Tuning a nanobody against an RNA recognition motif

The target is a vertebrate protein containing an RNA recognition motif (RRM), and the sequence used may be just one domain of it. The site spans strands bearing aromatic and basic side chains, along with neighbouring loops.

Target sequence: MNKLYIGNLSENAAPSDLESIFKDAKIPVSGPFLVKTGYAFVDCPDESWALKAIEALSGGPQPGRPSASALRRLP

Starting nanobody: QVQLVESGGGSVQAGGSLRLSCVASGDTSRIPMMGWFRQAPGKEREGVAALFIDVGTPYYADSVKGRFTVSLDNAKNTVYLQMNSLKPEDTALYYCAAPGPNPNFELIDSDFQYWGQGTQVTVSA

Co-folded model of the target and the binder:
């Protein structure tokens, strides 16, 4: 399994916000989001999906929703 | 603010071992990882090892992989660096450091916001 770090989140980000972002991008996850203050973690099914998530979701904040712009794959 | 305090430095002969400790205090709720850096005289400070605190994932520089182990004691807010098979080239001032909320996984000095004072490790031939 490949774990993603999701940074630069608003302090009010909830697991449901991240679930919506990943679902809209059609990126599967293999476990729950672990949401902390300003960052989160989630498991992807494999390396290919983790890399696709980084490519699809990395970027600046989107208007009107929590920022998830700093995705990184954990080593 | 976060405060970091290192301890456990000292002098050993080549092949020896040392265990460094880093105690974190203050507002650690926004700190996703803690890292170890080192700086030898006349050299730039370099990343050594790191631990992603909430998930326990370690990272090591190639020069220490297999010899150093990073670990966490959650109950004490303490990260350890176990250094085995030490070499004279490991001689340096060792720093514990923590990034802001958007860390770079490459252990880049400028991405780390909180620093300890350092603990000296000296390895003699």
């Amino acid at each position: 399994m490949n774990k993603l770090y999701i940074g630069n989140l608003s302090e009010n980000a909830a697991p449901s916000d991240l679930e919506s972002i990943f679902k809209d991008a059609k990126i599967p996850v293999s476990g729950p989001f672990l949401v902390k203050t300003g960052y989160a973690f989630v498991d992807c099914p494999d390396e290919s999906w983790a890399l696709k998530a980084i490519e699809a979701l990395s970027g600046g904040p989107q208007p009107g929703r929590p920022s998830a712009s700093a995705l990184r794959r954990l080593p | 603010q976060v405060q970091l305090v290192e301890s456990g430095g000292g002098s050993v002969q080549a092949g020896g071992s040392l265990r460094l400790s880093c105690v974190a205090s203050g507002d650690t709720s926004r700190i996703p990882m803690m890292g170890w850096f080192r700086q030898a005289p006349g050299k730039e400070r370099e990343g050594v090892a790191a631990l992603f605190i909430d998930v326990g994932t370690p990272y090591y520089a190639d020069s220490v992989k297999g010899r150093f182990t990073v670990s966490l004691d959650n109950a004490k807010n303490t990260v350890y660096l176990q250094m085995n098979s030490l070499k004279p080239e490991d001689t340096a001032l060792y720093y514990c450091a923590a990034p802001g909320p958007n860390p770079n996984f490459e252990l880049i000095d400028s991405d780390f916001q909180y620093w300890g004072q350092g603990t000296q490790v000296t390895v003699s031939a």

All structures and outcomes here are computed, and none has been checked by experiment. Residues are numbered sequentially along each chain, not by an antibody scheme. Each variant changes only the nanobody and is compared with the current lead, the best design so far.

1. Problem: What happens with asparagine in place of Arg30 in CDR1 and leucine in place of Asp54 in CDR2? Solution: The pair is predicted to diminish binding. In the starting design, Arg30 forms a salt bridge with target Glu11, while Asp54 forms one with target Lys36 and hydrogen-bonds to target Tyr39. Neutral replacements cannot keep those bridges, a plausible cause, though the variant cannot be placed reliably on the target.

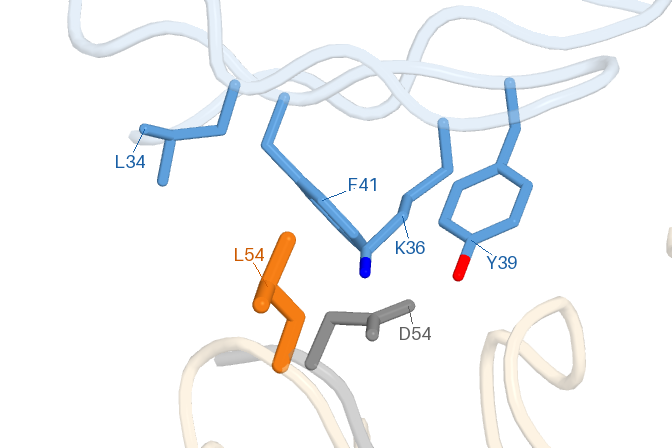
Leucine (orange) in place of Asp54 (gray), with target Leu34, Lys36, Tyr39 and Phe41 in blue. In every panel, a dashed line is a polar contact in that particular model; the discussion ignores those that don't recur across predictions.

2. Problem: How does CDR1 fare with lysine in place of Arg30 and leucine in place of Pro32? Solution: These changes are expected to hurt. Pro32 normally rests against target Tyr5 and Tyr39. Lysine keeps the positive charge but shortens the reach toward target Glu11, and leucine lacks proline's rigidity. Either could matter, and the new contacts are too uncertain to read.

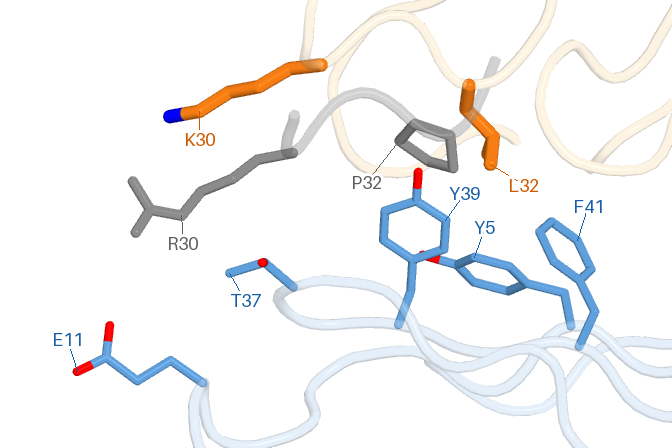
Leucine in place of Pro32 and lysine in place of Arg30, with target Tyr5, Glu11, Thr37 and Tyr39.

3. Problem: What about tryptophan in place of Thr57 in CDR2, with aspartate in place of Phe105 in CDR3? Solution: Predicted binding diminishes. Both original residues touch target Leu74, and Phe105 also meets target Tyr5 and Arg72. No dependable arrangement emerges, so added bulk and a charge against nonpolar surface both remain possible causes.

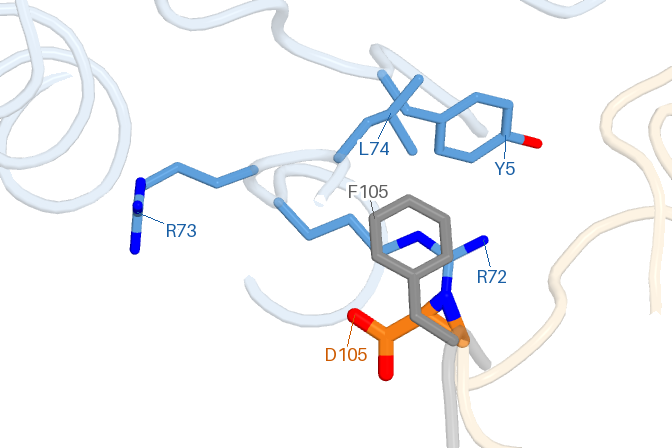
Aspartate in place of Phe105, with target Tyr5, Arg72, Arg73 and Leu74.

4. Problem: What follows from proline in place of Ile53 in CDR2 and asparagine in place of Asp111 in CDR3? Solution: The pair is predicted to boost binding, and both changes enter the current lead. Neither position steadily touches the target before or after. Elsewhere, Arg30 settles against target Glu11 and Phe52 reaches target Pro75, while Thr57 leaves target Leu74 and Pro101 loses its backbone hydrogen bond to target Tyr5. Altered loop shape may be responsible.

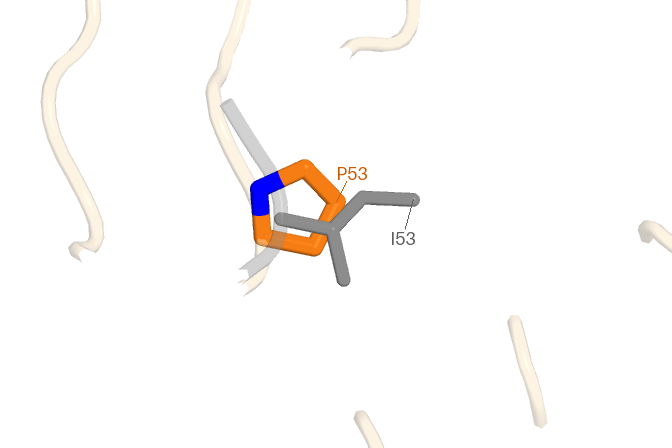
Proline in place of Ile53, with no target residue near enough to draw.

5. Problem: How do aspartate in place of Ser29 in CDR1 and arginine in place of Glu106 in CDR3 compare? Solution: Predicted binding is about level, so the current lead stays. Ser29 only grazes target Thr37 and Tyr39. Aspartate adds a backbone hydrogen bond to that tyrosine, perhaps offset by Arg30 fitting less closely against target Glu11. Position 106 has no lasting contact either way.

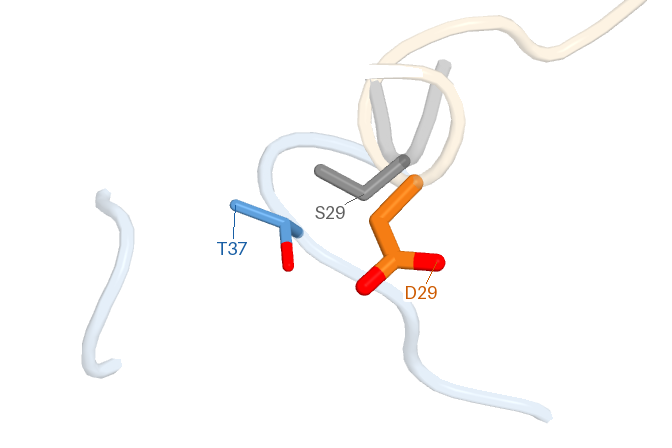
Aspartate in place of Ser29, with target Thr37.

6. Problem: What does asparagine in place of Phe52 do in CDR2? Solution: It is expected to hurt badly. The phenyl ring lies against target Phe41, Leu74 and Pro75, a hydrophobic patch that a small polar amide probably covers poorly. Without the ring, the nanobody has no reliably modelled position.

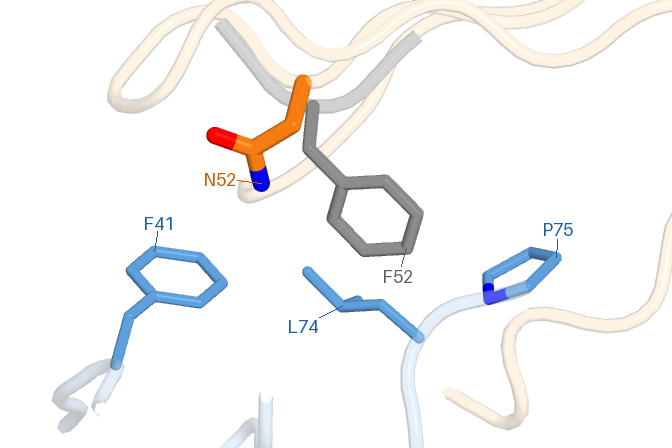
Asparagine in place of Phe52, with target Phe41, Leu74 and Pro75.

7. Problem: What is the effect of serine in place of Tyr59 in CDR2? Solution: Little difference in binding is predicted, and tyrosine stays. Its ring leans on target Pro75, whereas serine makes no stable contact, suggesting that this interaction contributes little.

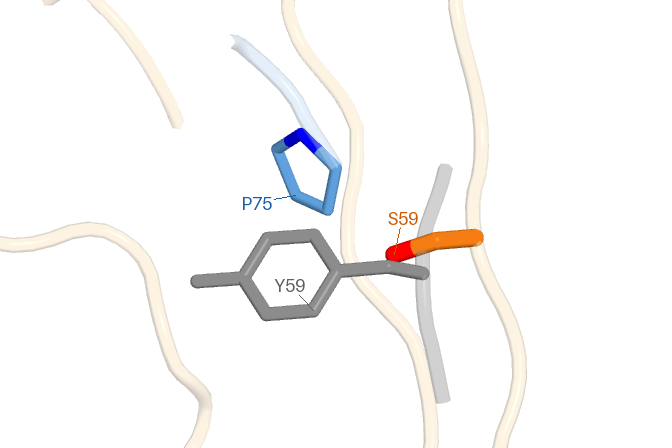
Serine in place of Tyr59, with target Pro75.

8. Problem: What comes of leucine in place of Met33 in CDR1 and glutamate in place of Asp109 in CDR3? Solution: Together they are predicted to boost binding greatly, and both are carried forward. Neither position holds a target contact in either design, although Thr57 regains its contact with target Leu74. The contacts do not explain so large a gain.

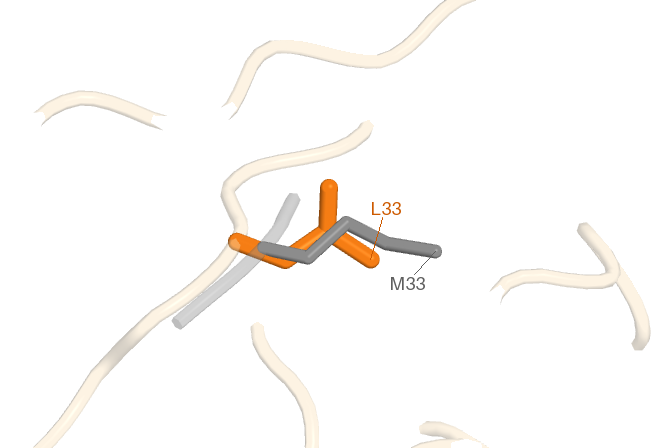
Leucine in place of Met33, with no target residue close enough to show.

9. Problem: How does glutamine in place of Phe105 fare? Solution: Predicted binding diminishes sharply. The phenyl ring sits against target Tyr5 and Arg72, which glutamine only brushes. A flexible amide seems a poor substitute for a broad, flat face beside an aromatic ring and a planar guanidinium group.

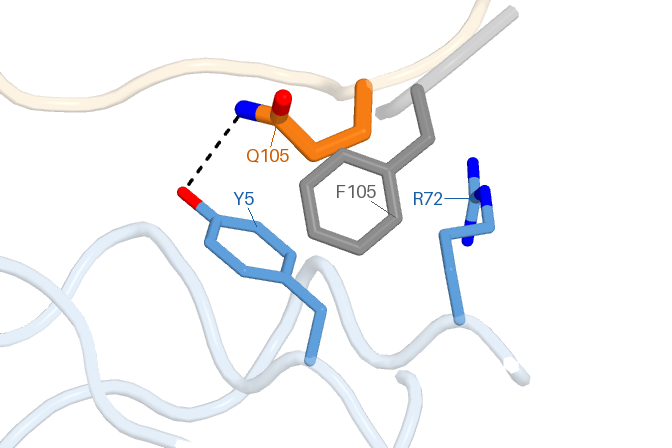
Glutamine in place of Phe105, with target Tyr5 and Arg72 and the old binder laid onto the new pose.

10. Problem: What happens with glutamine in place of Ser29 and, in CDR3, threonine in place of Asn102? Solution: The combination is expected to hurt. Gln29 gains a hydrogen bond to target Lys36 and a backbone one to target Tyr39. Thr102 meets target Asn8, where asparagine had skimmed target Tyr5, Ala70 and Arg72. These apparent gains leave the decline unexplained.

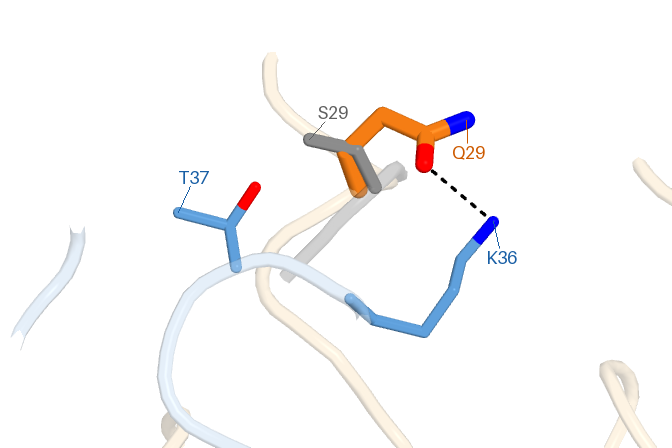
Glutamine in place of Ser29, with target Lys36 and Thr37.

11. Problem: What about tyrosine in place of Ser29? Solution: It is expected neither to help nor to hurt, and serine remains. The ring makes fuller contact with target Thr37 than serine does, but covering this small loop residue apparently adds little.

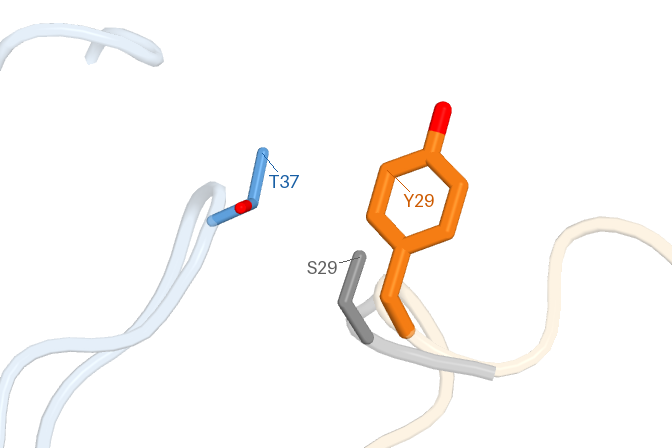
Tyrosine in place of Ser29, with target Thr37.

12. Problem: How does CDR3 respond to aspartate in place of Asn104 and glutamate in place of Phe105? Solution: This variant is predicted to diminish binding greatly. Position 104 trades a faint contact with target Arg72 for one with target Ala70. Glu105 loses target Tyr5 and scarcely reaches that arginine, so opposite charge seems unable to replace the ring. Elsewhere, Phe52 exchanges target Pro75 for Tyr5, and Asn102 meets target Asn8.

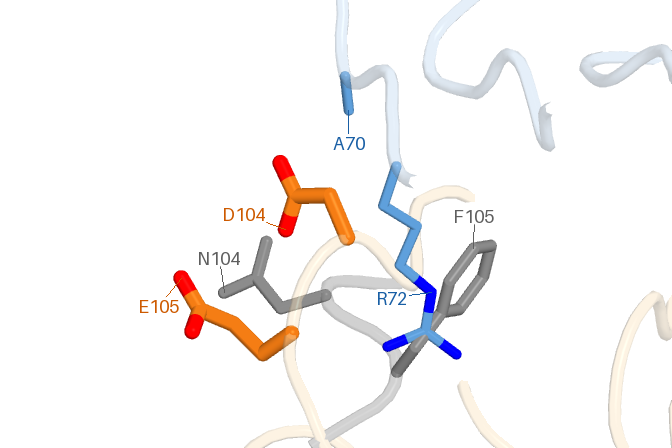
Glutamate in place of Phe105 and aspartate in place of Asn104, with target Ala70 and Arg72 and the old binder overlaid on the new pose.

13. Problem: What does isoleucine in place of Phe52 do? Solution: It is expected to hurt severely. Isoleucine keeps target Phe41 and Leu74 but misses Pro75, while that leucine loses the binder's Thr57 and gains its Phe105. Since asparagine also fares badly, this position probably needs the ring's size and shape as well as its hydrophobicity.

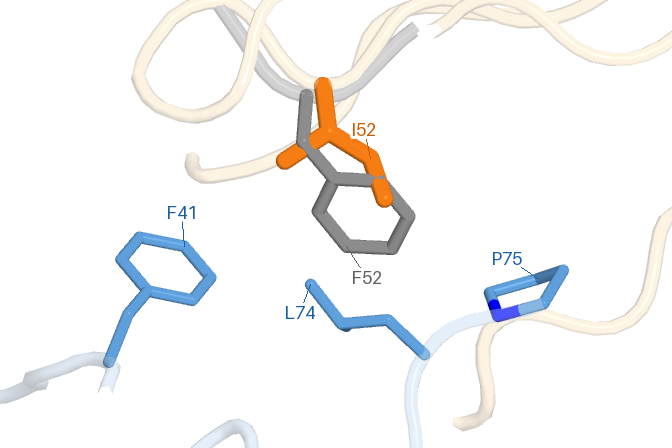
Isoleucine in place of Phe52, with target Phe41, Leu74 and Pro75.

14. Problem: What results from leucine in place of Pro32 and isoleucine in place of Tyr59? Solution: Binding is predicted to diminish. Ile59 still touches target Pro75, and Leu32 adds target Phe41 to proline's partners, Tyr5 and Tyr39. However, Phe52 loses target Phe41 and Arg30 loses target Thr37. Leucine may displace its neighbours, though the paired changes prevent firm blame.

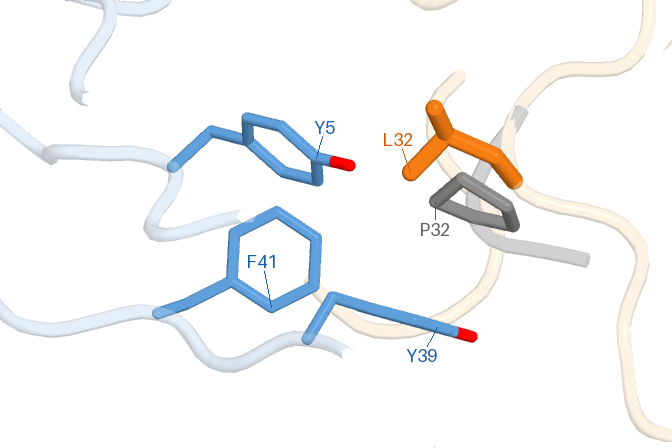
Leucine in place of Pro32, with target Tyr5, Tyr39 and Phe41.

15. Problem: How do tryptophan in place of Ser29 and leucine in place of Phe105 perform? Solution: They are expected to hurt a great deal. Trp29 lies against target Thr37, which Arg30 gives up. Leu105 retains target Tyr5 but not Arg72, and Phe52 loses target Pro75. Losing the ring at 105 fits the earlier declines, but tryptophan may contribute.

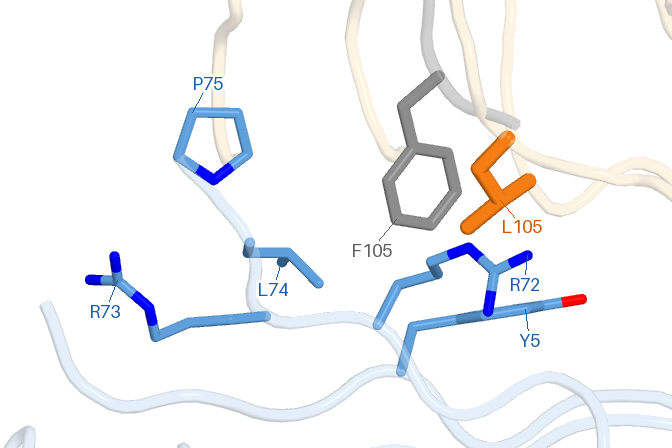
Leucine in place of Phe105, with target Tyr5, Arg72, Leu74 and Pro75.

16. Problem: What is the effect of tyrosine in place of Thr57? Solution: It is expected to help, and joins the current lead. Threonine touches only target Leu74, whereas tyrosine also covers target Pro75 and hydrogen-bonds to its backbone. A long ring with a polar tip appears to suit this loop, even though Asp54 loses contact with target Phe41.

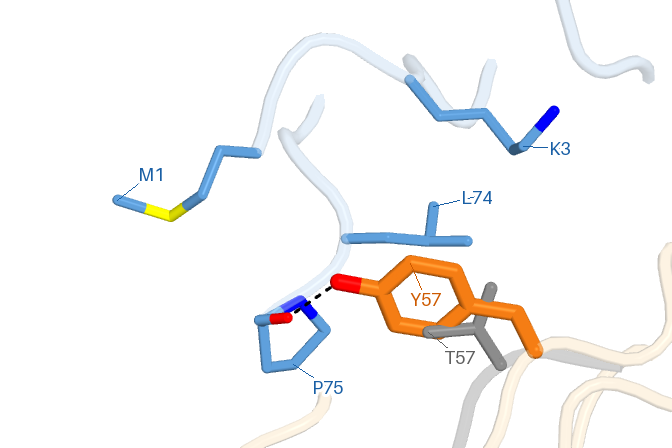
Tyrosine in place of Thr57, with target Met1, Lys3, Leu74 and Pro75.

17. Problem: What happens with tyrosine in place of Phe105? Solution: The change is predicted to diminish binding steeply. Both rings contact target Tyr5, Arg72 and Pro75, but the binder's Pro103 loses its backbone hydrogen bond to that arginine. The added hydroxyl may nudge CDR3 or be costly to bury, though the contacts only partly explain the drop.

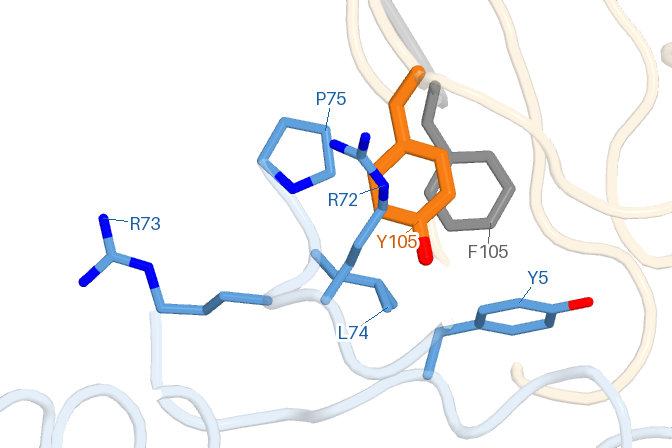
Tyrosine in place of Phe105, with target Tyr5, Arg72, Leu74 and Pro75.

18. Problem: How does histidine in place of Arg30 compare? Solution: Predicted binding is essentially unchanged, and arginine stays. Histidine keeps the contact with target Thr37 and replaces the salt bridge to target Glu11 with a hydrogen bond, which seems to serve about as well.

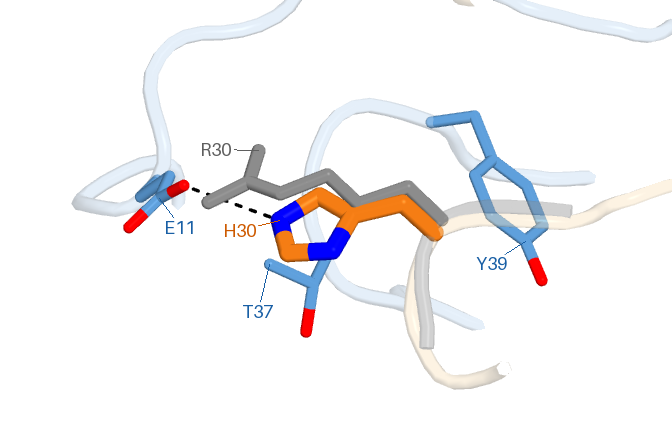
Histidine in place of Arg30, with target Glu11, Thr37 and Tyr39.

The best design overall is variant 16, which carries Leu33, Pro53, Tyr57, Glu109 and Asn111. It is predicted to bind far better than the start, with moderate confidence in the modelled interface.

Final nanobody: QVQLVESGGGSVQAGGSLRLSCVASGDTSRIPLMGWFRQAPGKEREGVAALFPDVGYPYYADSVKGRFTVSLDNAKNTVYLQMNSLKPEDTALYYCAAPGPNPNFELIESNFQYWGQGTQVTVSA

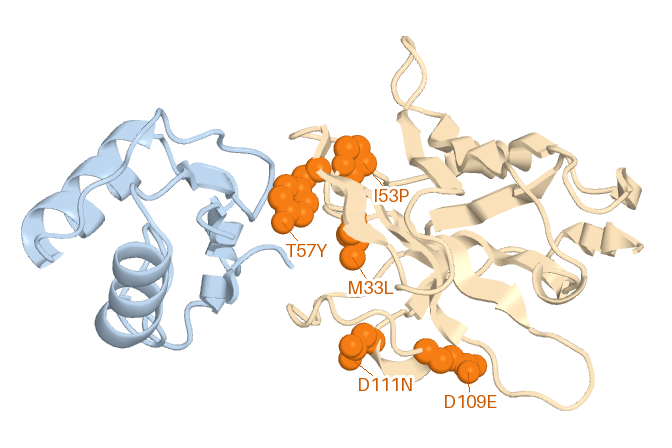
The final complex, with the target pale blue, the binder pale orange and side chains that differ from the start as orange spheres.

The predictions favor a binder anchored by two phenylalanines: Phe52 against target Phe41, Leu74 and Pro75, and Phe105 against target Tyr5, Arg72 and Pro75. Tyrosine at 57 extends that coverage and adds a hydrogen bond to the target backbone.

Around these rings, the favored design keeps Pro32 against target Tyr5 and Tyr39, Asp54 paired with target Lys36, and the unvaried Val55 against target Lys3 and Phe41. The evidence for Pro32 and Asp54 comes only from paired changes. Arginine or histidine at 30 can engage target Glu11, and binder positions 29 and 59 allow some variety. Loop positions without direct contacts also deserve attention, since the pairs at 53 and 111 and at 33 and 109 are both expected to help.

The predictions argue against polar or aliphatic substitutes for either phenylalanine, and even against tyrosine at 105. They also caution against judging a change by its new contacts alone, especially when its neighbours lose theirs.